Interviewer: The target is a bacterial STAS/SEC14 domain-containing protein.

Target sequence: MLTVKRIGENRLDIALQGKLDAMQMRTALDELVMQSAGIEHGLMLYDIVSFHLPSLSAIGVELSRLPAMLKLVKQFDRVAVLTDKQWIKTVSELEGALFPGLTIKAFERHQQDQAEAWLVG

Starting minibinder: QFFFIKFFFFYLYLKKKNKKLAEEFAREFLEIYEDVDDGEEDLEKLFERFFALMEKYKKKLKNQ

Structure prediction before any mutation:
């Protein structure tokens, strides 16, 4: 399950828990686009509560939406990732290098206050 | 959220250089993915396998 909440004018809070199927991925990506409408210099708190490998069909949905997702990423300056898995921290921060103008920084899940302080700078 | 995007971009890079190698990479990637989807596996080890697969095909491309 992936939930999306808009917090004020330029922040999104996202939580990932469990395995995503194609319907759940489609719903989540549609909500992400809707909730990001009008955001400039956005901030994102991405809480990876638990990570499970998505179904192949869910990956297919994500890849079919890639042009829109790449455009959406340009709306954000910073993503704070909450996770207790070191390999997820490494992969997430490396992912940020793919996107000029975006910085991704990982924190442990108990460090949410520190992540929020970093987001606002 | 974009955990697999790096592998997808690598596939596109391979496809521009050698379509046959790109098809082989994609097949092996999906085999690894399907193997884990049928059972529980350490996801860290899974991503290590994906990164190793990328390195294997980088080397194959150089040797062409």
């Amino acid at each position: 399950m992936l939930t999306v909440k808009r917090i004020g004018e330029n922040r999104l809070d996202i939580a990932l828990q469990g395995k995503l199927d194609a319907m759940q991925m489609r719903t989540a990506l549609d909500e992400l686009v809707m909730q990001s409408a009008g955001i400039e210099h956005g901030l994102m708190l991405y809480d990876i509560v638990s990570f499970h490998l998505p179904s192949l069909s869910a990956i297919g949905v994500e890849l079919s939406r890639l042009p829109a997702m790449l455009k959406l990423v340009k709306q954000f300056d910073r993503v704070a990732v909450l996770t207790d898995k070191q390999w997820i921290k490494t992969v997430s921060e490396l992912e940020g290098a793919l996107f000029p103008g975006l910085t991704i920084k990982a924190f442990e899940r108990h460090q949410q206050d520190q992540a929020e302080a970093w987001l606002v700078g | 959220q974009f955990f697999f995007i790096k592998f997808f971009f690598f596939y596109l890079y391979l496809k521009k250089k050698n379509k046959k190698l790109a098809e082989e990479f994609a097949r092996e990637f999906l085999e690894i993915y399907e193997d884990v989807d049928d059972g529980e596996e350490d996801l860290e080890k899974l991503f290590e396998r994906f990164f190793a697969l990328m390195e294997k095909y980088k080397k194959k491309l150089k040797n062409q």

Designer: All structures and binding outcomes here are computed predictions, not experimental measurements.

Interviewer: The binder's Phe3 touches target Phe51, Ile88 and Val91. Its Tyr33 lies against target Leu53, Leu56 and Ile59 and hydrogen-bonds to the Pro54 backbone, while its Leu46 also meets Leu53. What would you anticipate from F3V, Y33S and L46F?

Designer: A large predicted decline, with no reliable binding pose. Shrinking two aromatic side chains probably removes too much packing.

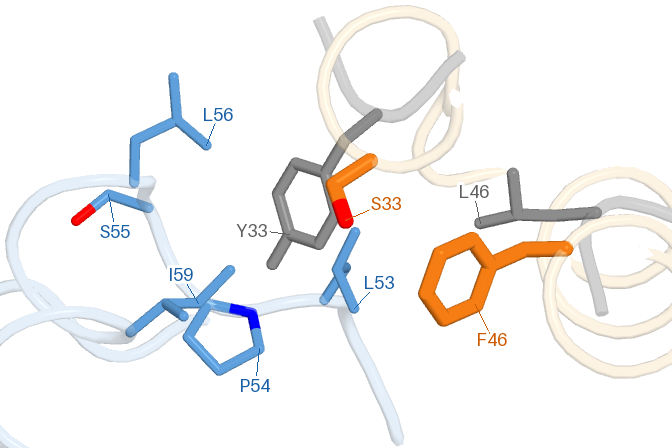
Y33S and L46F, with old side chains gray and new ones orange, near target Leu53, Pro54, Leu56 and Ile59 in blue. In every panel, a dashed line is a polar contact in that particular model; the text follows the consensus of the predictions, so the two can differ.

Interviewer: Binder Gln1 contacts and hydrogen-bonds to target Tyr46; the binder's own Phe51 has no stable partner. Is Q1S with F51Y better, worse or a tie?

Designer: Better, as modelled, so it becomes the reference, the design we build on and compare against. Ser1 bonds to Tyr46 through backbone, Tyr51 grazes target Val91, and binder Phe9 and Phe47 gain packing. Either mutation could be responsible.

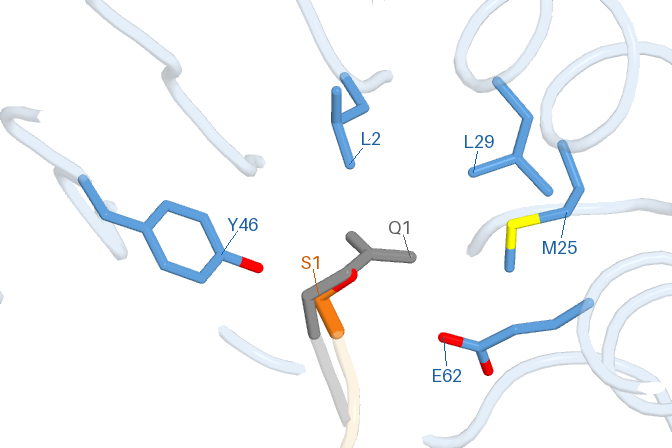
Q1S near target Met25, Tyr46 and Glu62.

Interviewer: Binder Phe2 meets target Met69, Val73, Glu95 and Phe99; Phe4 meets target Leu53, Pro54 and Ile59; Glu44 meets target Trp87. Do F2R, F4I and E44I improve or worsen binding?

Designer: They worsen predicted binding greatly, leaving the binder's placement uncertain. Putting arginine's charge in mostly oily surroundings is a plausible cause.

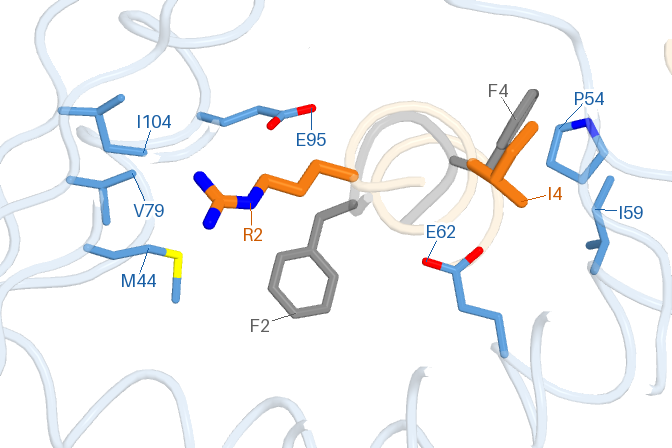
F2R and F4I near target Met44, Pro54, Ile59 and Glu95.

Interviewer: F2M, F3Y, F4D and F8Q change Phe2 and Phe4 again, plus Phe3, on target Phe51 and Val91, and Phe8, on target Leu63 and Leu66. Does this variant bind more tightly than the reference?

Designer: No, it is predicted to bind far less tightly, with no convincing pose. Aspartate facing a hydrophobic patch is one suspect, though three rings disappear together.

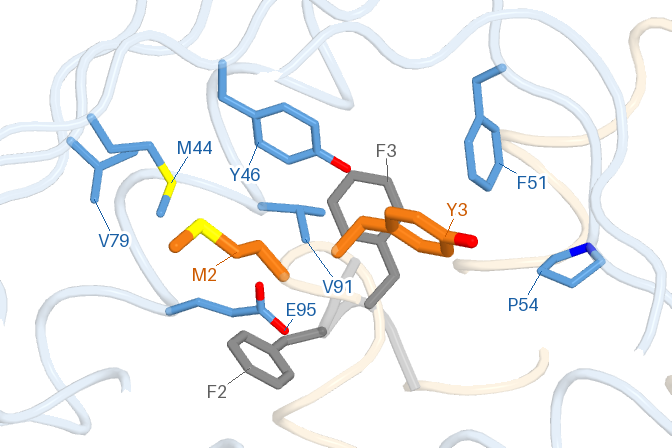
F3Y and F2M near target Tyr46, Phe51, Val91 and Glu95.

Interviewer: Binder Phe2 still sits by target Met69 and Val73, Phe9 by target Leu66, and Glu44 by target Trp87. What do you expect from F2Y, F9Y and E44I?

Designer: A steep computed decline. Tyr2 shifts to target Tyr46 and hydrogen-bonds to Ser92, Tyr9 adds target Leu70, and Ile44 keeps Trp87. The new bond may not repay the hydrophobic contacts lost at position 2.

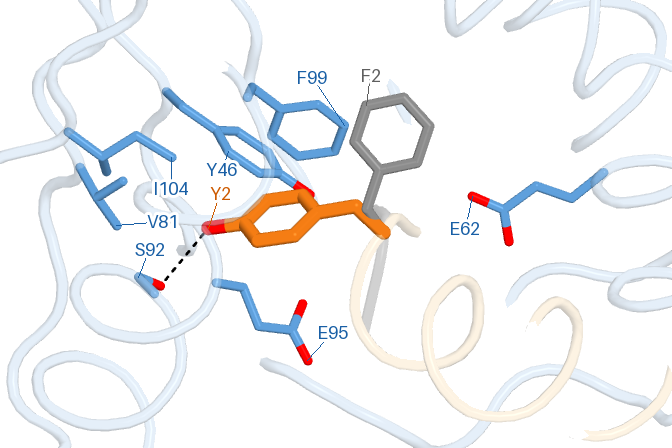
F2Y near target Tyr46, Ser92 and Glu95.

Interviewer: Binder Ser1 bonds to target Tyr46, Phe2 and Phe4 hold their hydrophobic patches, and Glu41 brushes target Leu53. How would you tag S1Q, F2L, F4M and E41G?

Designer: Worse, by prediction. Gln1 and Leu2 make only glancing contacts, Met4 keeps just target Ile59, and Gly41 has no lasting partner. These replacements probably fill less space than the rings.

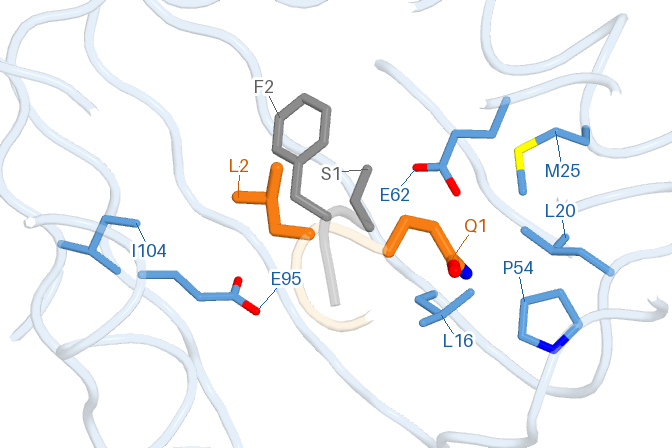
F2L and S1Q near target Met25, Glu62 and Glu95.

Interviewer: Binder Phe8 rests on target Leu63 and Leu66, Phe9 shares Leu66, and Glu40 has no regular contact. Do F8L, F9I and E40D help or hurt?

Designer: They improve predicted binding and carry forward. Leu8 meets target Glu62 and Leu63, Ile9 reaches target Leu70, and Asp40 forms a salt bridge with target Lys85. Binder Phe2 also trades target Met69 and Val73 for Tyr46. Both the charge pair and the repacking may contribute.

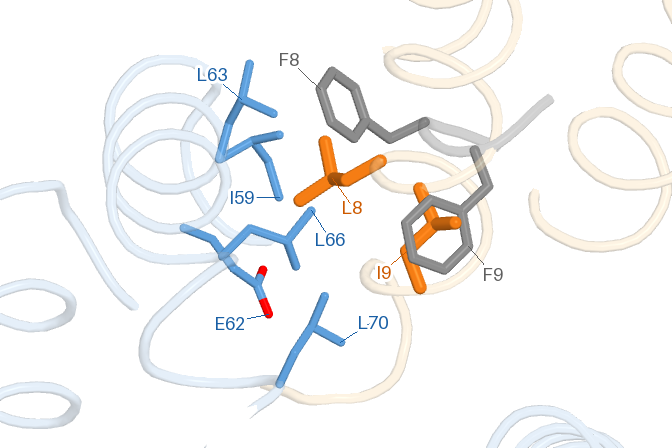
F8L and F9I near target Glu62, Leu63, Leu66 and Leu70.

Interviewer: Binder Ile5 touches target Leu66, and Leu12 touches target Leu63 and Leu66. Is binding tighter with I5L and L12V?

Designer: Yes, tighter in the prediction, making this the reference. Both new side chains only skim the target, but binder Leu8 and Ile9 gain target Leu66, and Ile9 adds Phe99. Perhaps the mutations let their neighbours settle closer.

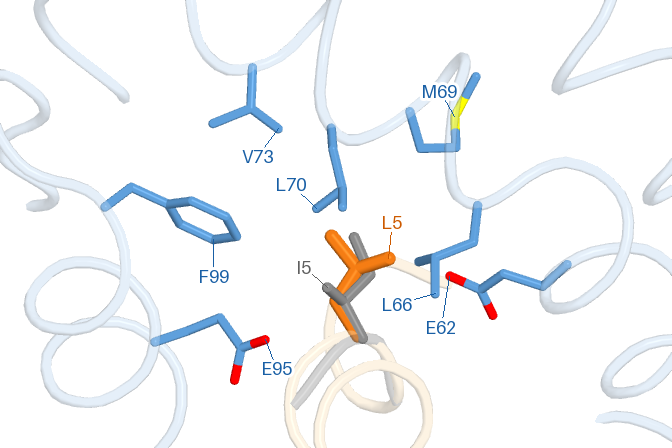
I5L near target Glu62, Leu66, Met69 and Phe99.

Interviewer: Binder Ile9 now contacts target Leu66, Leu70, Leu98 and Phe99, while Leu43 and Phe47 both contact target Phe51 and Trp87. What should I anticipate from I9M, L43R and F47M?

Designer: A large drop in modelled binding. Met9 retains only Leu70 and Phe99, and Arg43 and Met47 both lose Phe51. Thinner hydrophobic coverage is the likely cost.

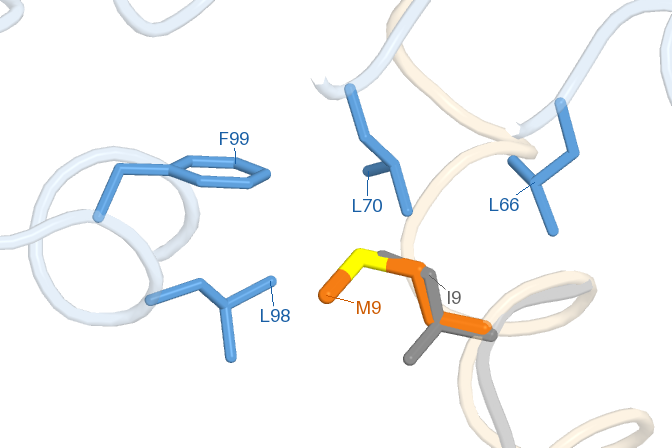
I9M near target Leu66, Leu70, Leu98 and Phe99.

Interviewer: Binder Lys6 leans on target Leu98, Tyr33 bonds to target Pro54, and Tyr51 grazes target Val91 and Glu95. Better, worse or tie for K6M, Y33I and Y51F?

Designer: Predicted to be much worse, with no dependable pose. Isoleucine cannot supply Tyr33's ring or hydrogen bond, which may matter, although that mutation isn't isolated.

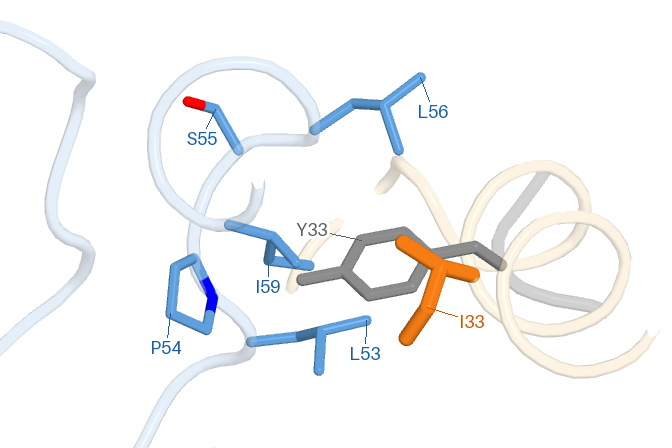
Y33I near target Leu53, Pro54, Leu56 and Ile59.

Interviewer: Y33L, L43F and E44Q replace that same tyrosine and two binder residues touching target Trp87. Does binding improve or worsen?

Designer: It worsens sharply in the prediction, and no trustworthy arrangement emerges. Hydrophobicity alone may be insufficient at position 33, or Phe43 may crowd its neighbours.

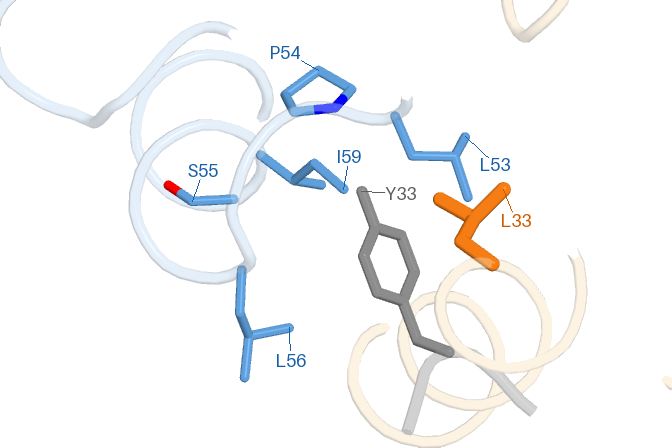
Y33L near target Leu53, Pro54, Leu56 and Ile59.

Interviewer: Binder Phe3 sits among target Ile48, Phe51, Ile88 and Val91. Leu30 touches target Leu56, Leu46 touches target Leu53, and Glu31 has no consistent partner. Do F3Y, L30I, E31S and L46M tighten binding?

Designer: Yes, predicted binding is tighter, and all four stay. Tyr3 hydrogen-bonds to target Ser92 while keeping most of its packing. Ile30 and Met46 keep the old partners, and Ser31 remains free. The hydroxyl plausibly helps, so the earlier loss involving F3Y may reflect its companions.

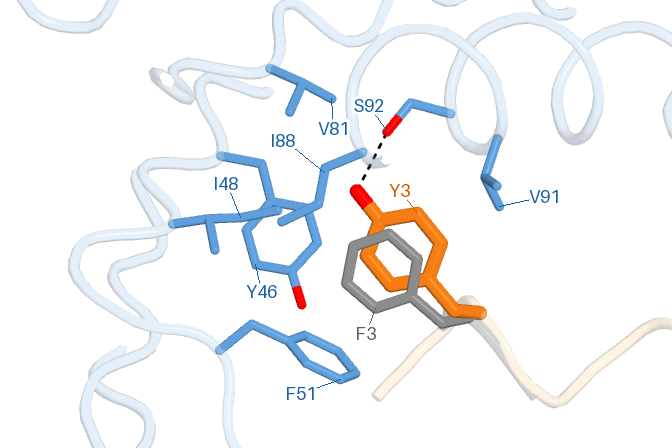
F3Y near target Ile48, Phe51, Val91 and Ser92.

Interviewer: Binder Tyr33 still holds the target's Leu53 to Ile59 stretch, and Glu44 touches target Trp87. What would Y33S with E44I bring?

Designer: A large predicted decline, without a credible pose. This again suggests that the tyrosine is an anchor, though E44I could share the blame.

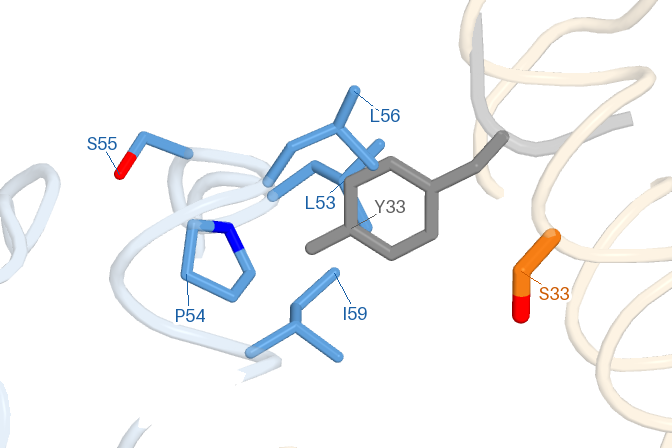
Y33S near target Leu53, Pro54, Leu56 and Ile59.

Interviewer: Binder Lys6, Glu34 and Glu44 touch target Leu98, Leu56 and Trp87, respectively. Which tag fits K6P, E34K and E44K?

Designer: Better, as computed, giving a new reference. Pro6 contacts target Glu95 alongside Leu98, both lysines keep the old partners, and binder Asp40 gains a hydrogen bond to Trp87. Proline often disrupts helices, but may be tolerated this near the start of one. The individual contributions remain unclear.

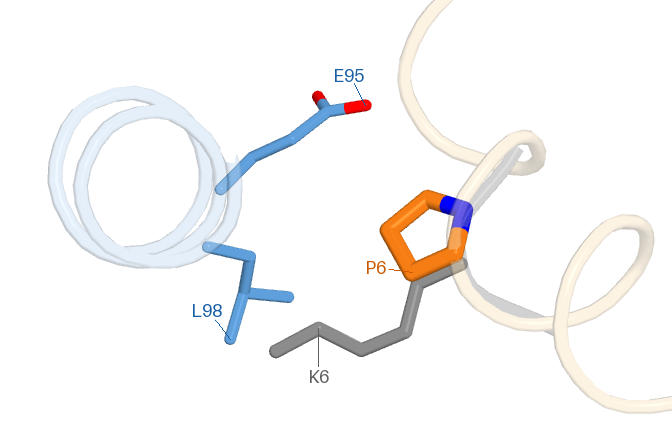
K6P near target Glu95 and Leu98.

Interviewer: Binder Phe2 now nestles among target Leu32, Met44, Tyr46 and Leu72. Ile30 touches target Leu56, and Asp40 bonds to target Lys85 and Trp87. Is a variant with F2D, I30E and D40L tighter?

Designer: No, its expected binding is far weaker. Asp2 lies close to target Glu62, where like charges probably repel. Glu30 still touches Leu56, but Leu40 loses the salt bridge and hydrogen bond.

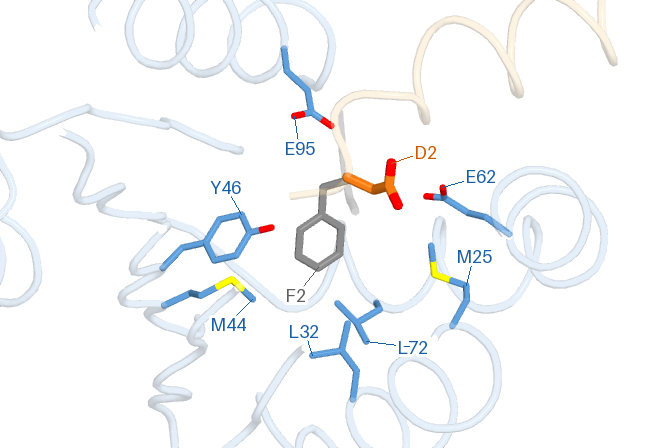
F2D near target Leu32, Met44, Tyr46, Glu62 and Leu72.

Interviewer: Binder Phe47 spans target Phe51, Trp87 and Val91, and Ile30 rests on target Leu56. What's your expectation for I30V with F47I?

Designer: A decline in predicted binding. Val30 keeps Leu56, but Ile47 reaches only Val91, and binder Asp40 loses its bond to Trp87. The shorter, branched side chain seems unable to cover the aromatic patch.

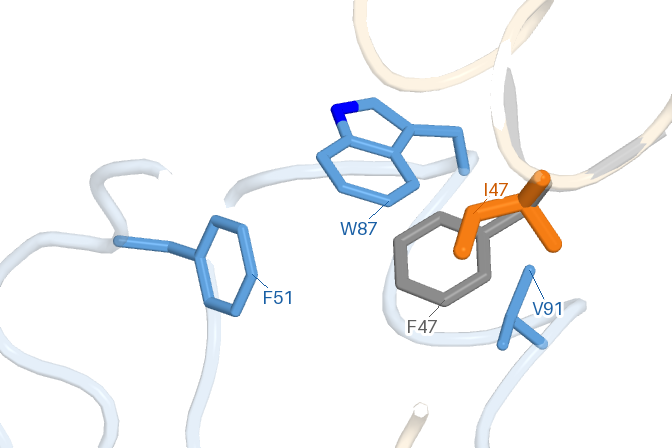
F47I near target Phe51, Trp87 and Val91.

Interviewer: Binder Tyr11 touches target Leu63, Tyr33 bonds to target Pro54, and Lys44 touches target Trp87. Are Y11I, Y33E and K44E together better, worse or level?

Designer: Worse, the prediction says. Ile11 loses contact, while Glu44 keeps Trp87. Glu33 retains target Leu53 and Leu56 but gives up Pro54 and Ile59. Its carboxylate normally cannot donate a hydrogen bond as tyrosine can, which may explain part of the loss.

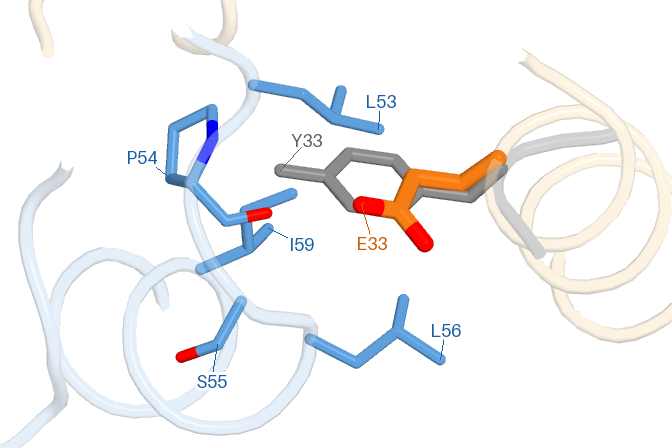
Y33E near target Leu53, Pro54, Leu56 and Ile59.

Interviewer: Binder Ser1 now only brushes target Tyr46 and its surroundings, Pro6 meets target Glu95 and Leu98, and Phe47 covers target Phe51, Trp87 and Val91. Do S1K, P6H and F47Y give tighter binding?

Designer: No, modelled binding is much weaker. Lys1 gains packing against target Met44 and Tyr46 and a backbone bond to the latter, but binder Phe2 loses Tyr46. His6 loses Glu95, and Tyr47 loses Phe51. The new contacts may displace more useful ones.

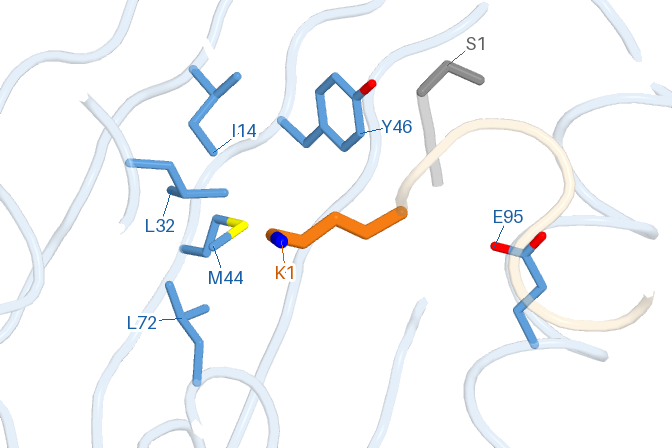
S1K near target Met44 and Tyr46, with the old binder laid onto the new pose.

Interviewer: Which design comes out best overall?

Designer: The reference carrying Q1S, F3Y, I5L, K6P, F8L, F9I, L12V, L30I, E31S, E34K, E40D, E44K, L46M and F51Y. It is predicted to bind far better than the start, with a confidently modelled interface.

Its sequence: SFYFLPFLIFYVYLKKKNKKLAEEFAREFISIYKDVDDGDEDLKKMFERFYALMEKYKKKLKNQ

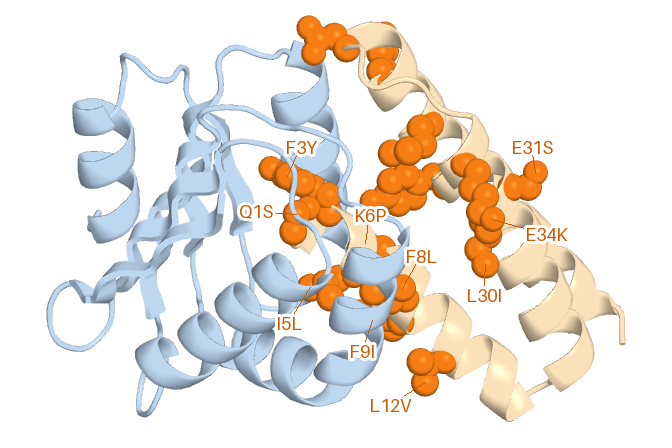
The whole final complex, with the target pale blue, the binder pale orange and side chains that differ from the start as orange spheres.

Interviewer: What does this target want from a binder?

Designer: The predictions favor broad hydrophobic packing with a few well-placed polar groups, though the mutations come in groups, so individual roles are inferred.

On the binder's first helix, they favor Phe2 against target Leu32, Met44, Tyr46 and Leu72, Tyr3 bonding to target Ser92, and Phe4 against target Pro54 and Ile59. Aliphatic side chains at binder positions 5, 8, 9 and 12 suit the target's Glu62 to Leu70 stretch, and proline fits at 6.

On the second helix, they favor Tyr33, which combines ring packing with a bond to the target's Pro54 backbone. On the third, they favor Asp40 beside target Lys85 and Trp87, with Leu43 and Phe47 covering target Phe51 and Trp87.

They argue against charges at binder positions 2, 4 and 43, and against trading established packing for a new hydrogen bond. Every variant replacing binder Phe2, Phe4, Tyr33, Leu43 or Phe47 is predicted to bind worse, even when the substitute looks similar.